Mutations in an antibody Fv modeled against peptide deformylase

Target, peptide deformylase from Pseudomonadota (possibly a single domain): MTVGILRVGSPALREVAAQVANVNDPVVVREAAALGAAIHAFRAEHGFGRAIAAPQIGIAKRMIGLAMSGWPDVIVNPEIVWASNERMTLWDDCMCFPEMLVRVERFASISVRFTDMAGKTHLKEALSRAEAELMQHEIDHLDGKLSFDRAVGENAFVHRSVFETNRSAFAAQVDYFPQS

Starting Fv: VH: DVQLQESGPSLVKPSQTLSLTCSVTGDSRISDVWSWIRKFPGNRLEYMGFVLLSVYTYYNPSLKSRISITRDTSKNQYYLDLNSVTTEDTATYYCANIDRGYWGQGTLVTVSA VL: DIVLTQSPATLSVTPGNSVSLSCRASQSVGSFLHWYQQKSHESPRLLIKYASQSMSGIPSRFSGSGSGTDFTLSINSVETEDFGMYFCQQVLDLPLTFGGGTKLEIK

Co-folded model of the target and the binder:
């Protein structure tokens, strides 16, 4: 059964997700498979999307499904173990809140420790801006935090239709603006 | 620590608009979701909808053409408008923040000629 | 919409005895179910969030269990102040629907 992505307003998105004690637990294995399937189904349907955090599909565990080169399909218990002094602002979007973009502030780089579904521990050091903003966004979901909890400045909320019509004006308002 | 209180008329005539105010005091957050719920005679509860960020709304499809929820951040209030009411809209109306577990006291609205 | 079915509709109990109230969902809601108590002329009081997490200040005689589609609110050694209505609410997906309630009354 395909699990839909929860929308903002669901209290499930505010629950702090539980640590995974054993990646070999049959429930965890099924949930990880569902999570991996969800990000790949999203990409097949929409042509974009790099990650889905487990809470976004109603799974209250610290897991993230990923569809990006150099990373496992599912990471477990991710933890930020270092953050740069440098910060950056960017326009953040979310599958749970697709109608709006939010100007947020994040660390420009982080290092993340995590476990994969084979039980191996990994350390990804000093992530690029693209990976750093993604991981901070997804780890926030595990803590019940959404992009508007990180909003900065006046007029930090923009409807997507306005944003897409005026992209260059919004690019000028942030430190980091990835190409479309 | 948030307190919610509903206010508005206790009697509304059929075909009119039911308008209620929820006043919020205490430590509200920009990320709070402000919901309206009603309880009919016979103890049936219905989730009506919410407003977030003063502009982002959700309305129960059962009410979609009749309901509007808005917020005035300067007064820390949010509002329910329910159009074209009938006697079947007689209920106790609550404002609530489900995520944080806060409910108002409720206000009974009777729809009667 | 996710439908919640509460049973029994009415439960008569002598104070001091224990009871269990059932809530069944039409599809899995994981652990995302709340339990409320509502006494006459009062607003709903959140007792248990997320199936089993007791709210601060709730007597220990109240506990919740279950996941997926089947949920139980247990009241050990019912006291006279416990009589009233009990509702479950799923908090997974919009609209955030409620059960029909169980009336707990003195036998």
């Amino acid at each position: 059964m395909t699990v839909g992505i929860l929308r903002v307003g669901s209290p499930a998105l505010r629950e702090v997700a539980a640590q995974v004690a054993n990646v070999n637990d049959p429930v965890v294995v099924r949930e990880a498979a569902a999570l991996g399937a969800a990000i790949h189904a999203f990409r097949a349907e929409h042509g974009f999307g790099r990650a889905i955090a487990a809470p976004q599909i109603g799974i209250a565990k610290r897991m993230i499904g990923l569809a990006m080169s150099g990373w496992p399909d599912v990471i477990v218990n991710p933890e930020i173990v270092w953050a740069s002094n440098e910060r950056m602002t960017l326009w953040d979007d979310c599958m749970c809140f697709p109608e709006m973009l939010v100007r947020v502030e994040r660390f420009a780089s982080i290092s993340v420790r995590f476990t994969d579904m084979a039980g191996k521990t990994h350390l990804k050091e000093a992530l690029s801006r693209a990976e750093a903003e993604l991981m901070q966004h997804e780890i926030d979901h595990l803590d019940g935090k959404l992009s508007f909890d990180r909003a900065v400045g006046e007029n930090a909320f923009v409807h997507r239709s306005v944003f897409e019509t005026n992209r260059s004006a919004f690019a000028a308002q942030v430190d980091y603006f990835p190409q479309s | 620590d948030v307190q919610l209180q509903e206010s508005g008329p206790s009697l509304v005539k059929p075909s009119q608009t039911l308008s209620l105010t929820c006043s919020v005091t205490g430590d509200s957050r920009i990320s709070d979701v402000w919901s309206w719920i009603r309880k009919f005679p016979g103890n049936r509860l219905e989730y009506m909808g919410f407003v977030l960020l003063s502009v982002y709304t959700y309305y129960n499809p059962s009410l979609k053409s009749r309901i509007s929820i808005t917020r005035d951040t300067s007064k820390n209030q949010y509002y329910l408008d329910l159009n074209s009411v009938t006697t079947e809209d007689t209920a106790t109306y609550y404002c609530a923040n489900i995520d944080r577990g806060y409910w108002g006291q409720g206000t009974l609205v009777t729809v009667s000629a | 919409d996710i439908v919640l079915t509460q049973s029994p509709a009415t439960l008569s109990v002598t104070p001091g005895n224990s009871v269990s109230l059932s809530c069944r969902a039409s599809q899995s809601v994981g652990s995302f179910l709340h339990w409320y108590q509502q006494k006459s002329h009062e607003s709903p009081r959140l007792l248990i969030k997320y199936a089993s997490q007791s709210m601060s200040g709730i007597p220990s005689r109240f506990s919740g269990s279950g996941s997926g589609t089947d949920f139980t609110l247990s009241i050990n050694s019912v006291e006279t102040e416990d009589f009233g209505m009990y509702f479950c609410q799923q908090v997974l997906d919009l609209p955030l629907t409620f059960g029909g309630g169980t009336k707990l009354e003195i036998k």

The site ran along the target's N-terminal stretch, from L6 to E15, and took in G58, F97, E99, F148, D149 and F157. The VL loops lay mainly against L6, S10, P11, A12 and E15, while the VH loops covered V8, G9 and the cluster of phenylalanines. All structures and binding outcomes here were predicted from modeled complexes, and none was measured. Binder residues carry a VH or VL label, and unlabeled residues belong to the target. Numbering is sequential along each chain and follows no antibody scheme.

1. The first variant was VL V91L, in CDR-L3, where valine rested on P11 and shared a backbone hydrogen bond with A12. It was predicted to bind more loosely than the starting design. Leucine kept both contacts and added a backbone hydrogen bond to S10, but VL Y50 lost its bond to the P11 backbone. The longer side chain may have disturbed the fit around the proline.

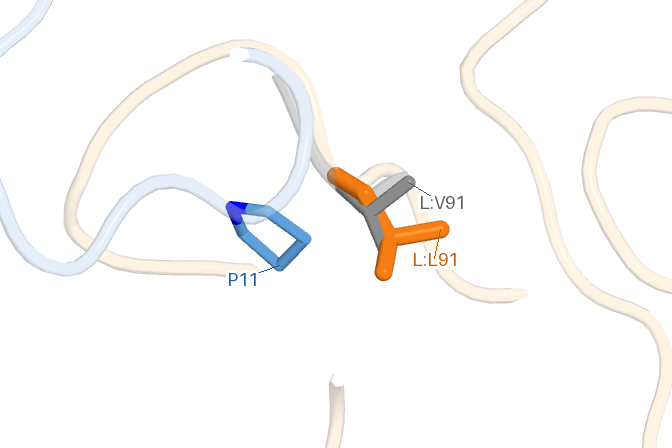
VL V91L beside P11, with the old side chain in gray, the new one in orange and target residues in blue. Each close-up shows one of several predicted models, with close polar atoms joined by dashes; the text goes by what most predictions agree on, which may be fewer bonds.

2. VL V91N put an amide in place of the same valine against P11. This pushed predicted binding sharply downward, and the model found no reliable arrangement for the complex. A proline ring offers an amide no hydrogen-bonding partner, so the position probably needed a nonpolar side chain, and a compact one given the leucine result.

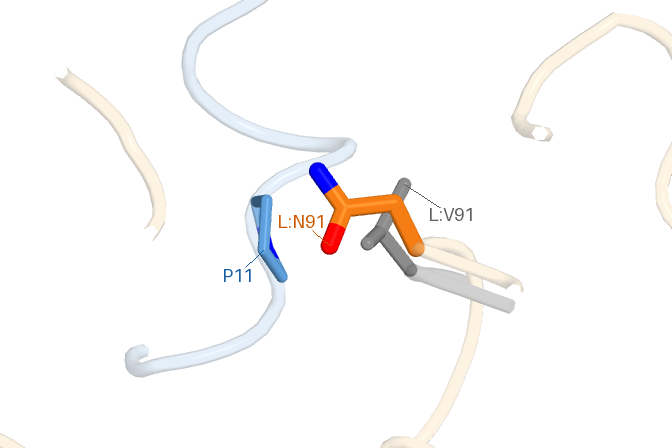
VL V91N with target P11.

3. VH L52N changed a CDR-H2 leucine that lay against V8 and F148. With this mutation, affinity was expected to fall steeply. The docking was too uncertain to assign new contacts. Both partners were hydrophobic, and asparagine would likely have given up water there for little in return.

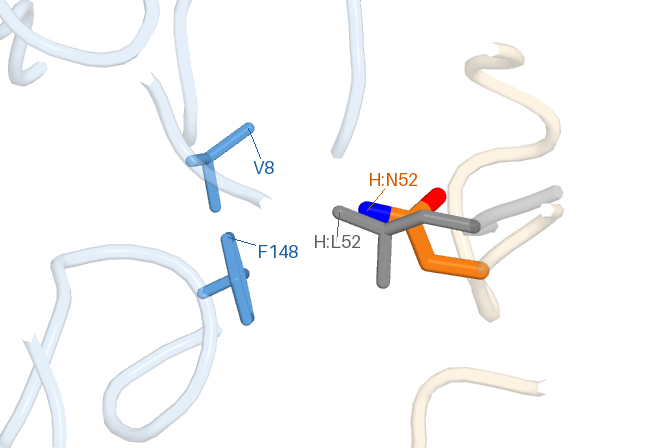
VH L52N laid onto the earlier design's pose, with target V8 and F148.

4. VL Y50K replaced a CDR-L2 tyrosine that touched E15 and hydrogen-bonded to the P11 backbone. The resulting Fv was a tighter predicted binder and became the best design so far. Lysine gave up the hydrogen bond but stayed against E15, and VL F32 picked up a contact with A60. A positive charge beside the glutamate plausibly outweighed the lost bond.

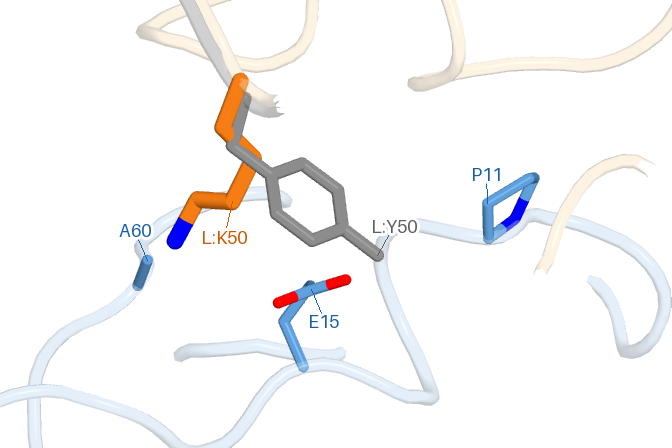
VL Y50K with target P11, E15 and A60.

5. VL S28T altered a CDR-L1 serine that had no lasting contact with the target. Modeled binding moved essentially nowhere, and serine was retained. Threonine reached M1, but a touch on the probably mobile end of the chain seemed to be worth little.

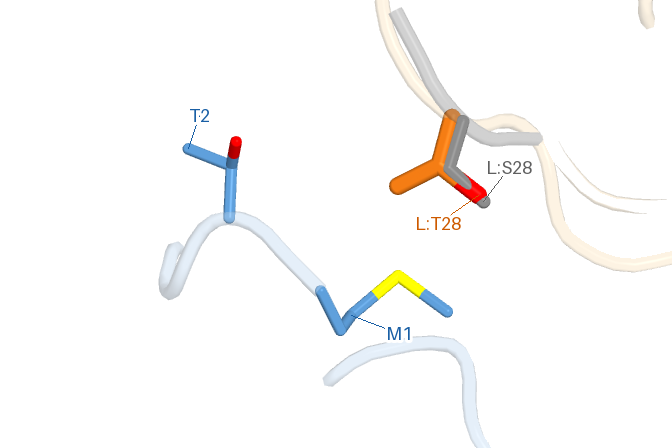
VL S28T with target M1 and T2.

6. VL G30K added a long, charged side chain at another CDR-L1 position without a steady partner. Affinity was expected to stay about level, so the mutation was dropped. Lysine lay against G58, and VL F32 traded A60 for G58. Unlike VL K50, this lysine contacted no acidic residue, which may be why its charge brought no gain.

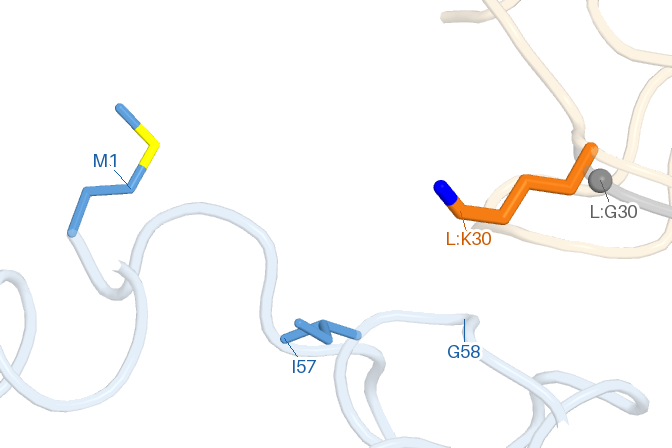
VL G30K with target M1, I57 and G58.

7. VL K49H changed a framework lysine that only grazed E15. The variant was predicted to bind about as tightly as the best design so far, and lysine stayed. Histidine made no persistent contact, which suggested that the glancing one had contributed little in this design.

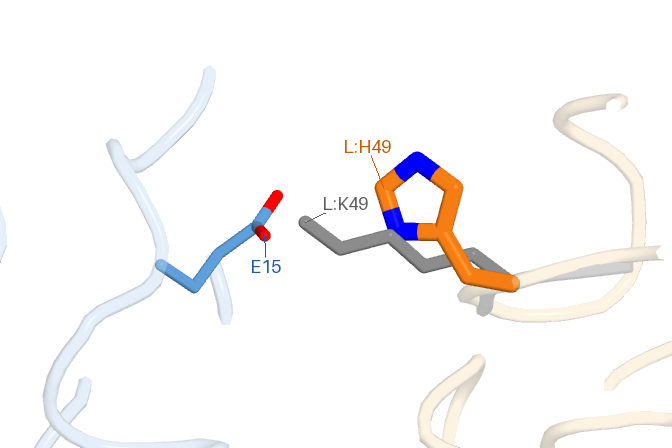
VL K49H with target E15.

8. VL L92F enlarged a CDR-L3 leucine that sat against L6 and hydrogen-bonded through its backbone to S10. Computed binding went down. Phenylalanine preserved both interactions and also reached G58, so the contacts did not explain the loss. The rigid ring may have fitted less comfortably than leucine.

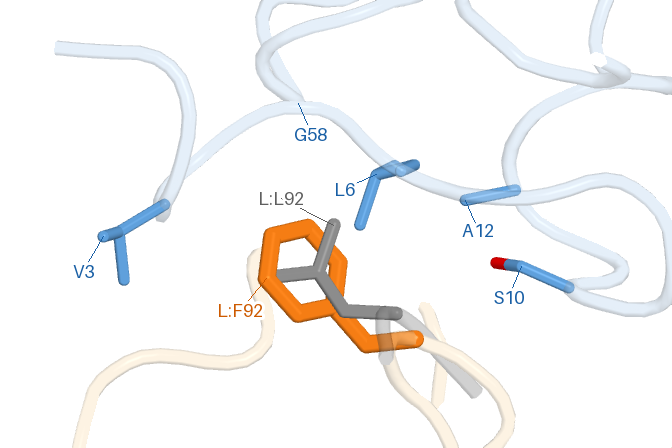
VL L92F with target V3, L6, S10, A12 and G58.

9. VH F50M exchanged a CDR-H2 ring that covered G9 for a flexible chain. Predicted affinity held roughly steady, and phenylalanine was kept. Methionine only brushed V8 and G9, while VH V55 gained a contact with M100. The small loss and gain may have offset each other.

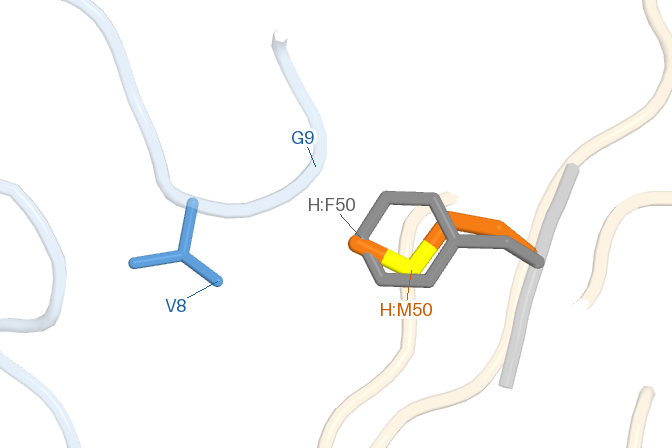
VH F50M with target V8 and G9.

10. VL L92V shortened the leucine that met L6 and bonded to S10. This variant was a far looser binder in the prediction than the best design so far. Both interactions survived, so again the contacts gave no explanation. With a larger and a smaller hydrophobic residue both faring worse, leucine's particular length and shape probably mattered.

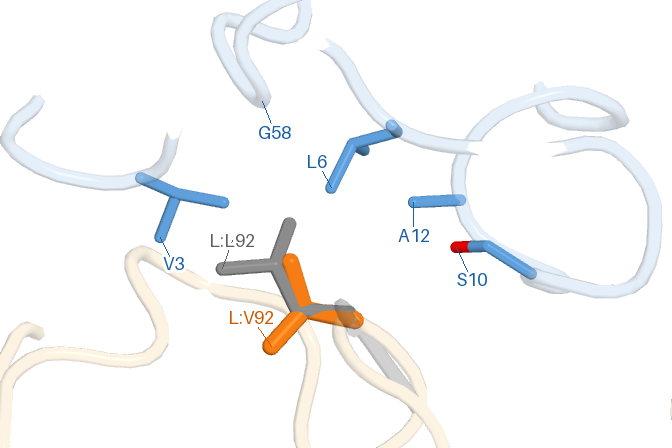
VL L92V with target V3, L6, S10, A12 and G58.

11. VH L53A trimmed a CDR-H2 leucine that lay against F148 and F157. Modeled binding rose, and the mutation joined VL Y50K in the best design so far. Alanine still touched both rings. VH S31 gained a backbone hydrogen bond to R14 and a hydrogen bond to D149, and VH L52 gained contact with V8, although VL F32 lost A60. Removing bulk seemed to let the VH loops settle closer to the target.

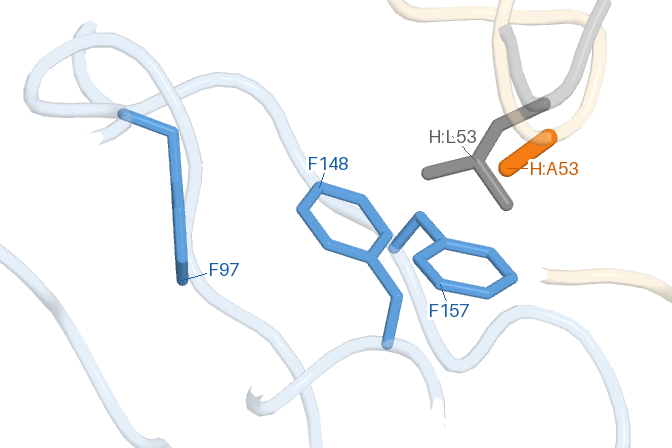
VH L53A with target F97, F148 and F157.

12. VL L94W placed a large aromatic residue where a CDR-L3 leucine rested on G9. Affinity was expected to drop substantially, and leucine was retained. Tryptophan touched G9 and S10, and VL V91 gained a backbone hydrogen bond to S10. The added contacts did not account for the result, though the indole may have crowded this tightly approached stretch of backbone.

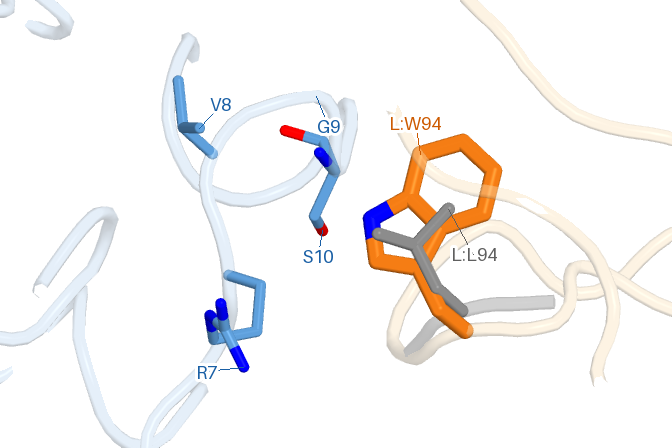
VL L94W with target R7, V8, G9 and S10.

13. VL D93R reversed the charge of a CDR-L3 aspartate that lay against L6. The variant was predicted to bind more tightly and became the best design so far, with VL Y50K and VH L53A carried along. Arginine kept the L6 contact, extended to G4 and hydrogen-bonded to its backbone. Its length and its ability to donate to a backbone carbonyl were the likely advantages, since no salt bridge appeared.

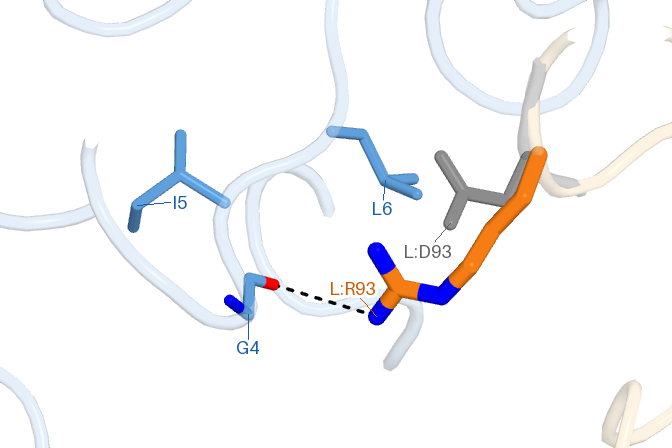
VL D93R with target G4, I5 and L6.

14. VH S31T added a methyl group to a CDR-H1 serine that touched F148 and D149, hydrogen-bonded to D149 and bonded through its backbone to R14. This lowered predicted binding, so serine stayed. Threonine remained against F148 and D149 but lost both hydrogen bonds. Although it had a hydroxyl, its branch probably spoiled the geometry.

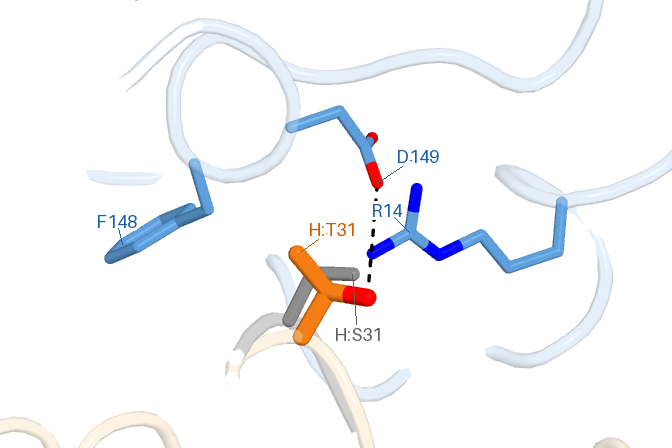
VH S31T with target R14, F148 and D149.

15. VH S31Y put a phenol ring in place of the same serine, with its bonds to R14 and D149. Affinity was expected to decrease, and the mutation was not kept. Tyrosine lay against F148 and F157 and made neither hydrogen bond. VH L52 lost V8, while VH D99 gained P11. As with threonine, the extra bulk appeared to cost polar interactions that nonpolar contact could not replace.

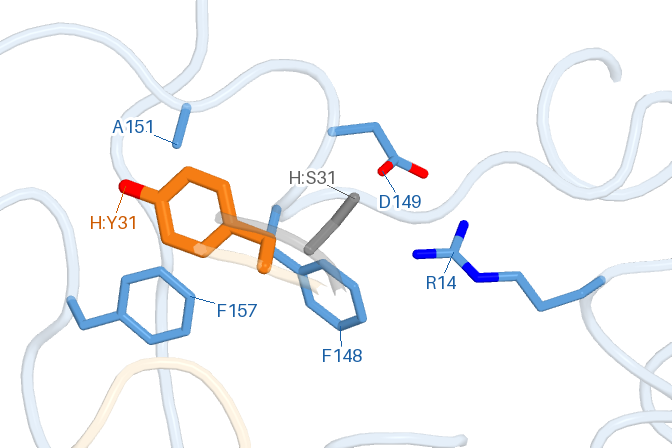
VH S31Y with target R14, F148, D149, A151 and F157.

The best design overall combined VL Y50K, VH L53A and VL D93R: VH: DVQLQESGPSLVKPSQTLSLTCSVTGDSRISDVWSWIRKFPGNRLEYMGFVLASVYTYYNPSLKSRISITRDTSKNQYYLDLNSVTTEDTATYYCANIDRGYWGQGTLVTVSA VL: DIVLTQSPATLSVTPGNSVSLSCRASQSVGSFLHWYQQKSHESPRLLIKKASQSMSGIPSRFSGSGSGTDFTLSINSVETEDFGMYFCQQVLRLPLTFGGGTKLEIK

It was predicted to bind far better than the starting Fv, and its interface was modeled with confidence. In this complex, VL K49 and VL K50 both formed salt bridges with E15.

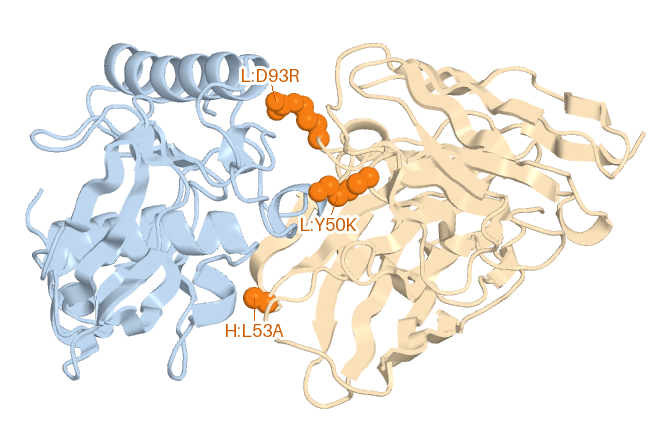
The whole final complex, with the target in pale blue, the binder in pale orange and the side chains that differ from the start as orange spheres.

For this target, the predictions favored closely fitted aliphatic side chains along the N-terminal stretch: VL V91 on P11, VL L92 on L6, VL L94 on G9, and VH L52 between V8 and F148. They favored a positive charge at VL 50 facing E15, and a long hydrogen-bond donor at VL 93 reaching the G4 backbone. Near F148, small residues did best, with alanine at VH 53 and serine at VH 31 bonding to R14 and D149. VH Y56 also hydrogen-bonded to R7 and E99 and lay against V8, F97 and M100, but it was never varied.

The predictions argued against asparagine at VL 91 or VH 52, extra bulk at VL 91, VL 92, VL 94 or VH 31, and shortening VL 92 to valine. The substitutions tried at VL 28, VL 30, VL 49 and VH 50 made little difference. Added contacts alone were a poor guide, and the modeled gains came where charge, reach or size appeared to suit the neighboring target surface.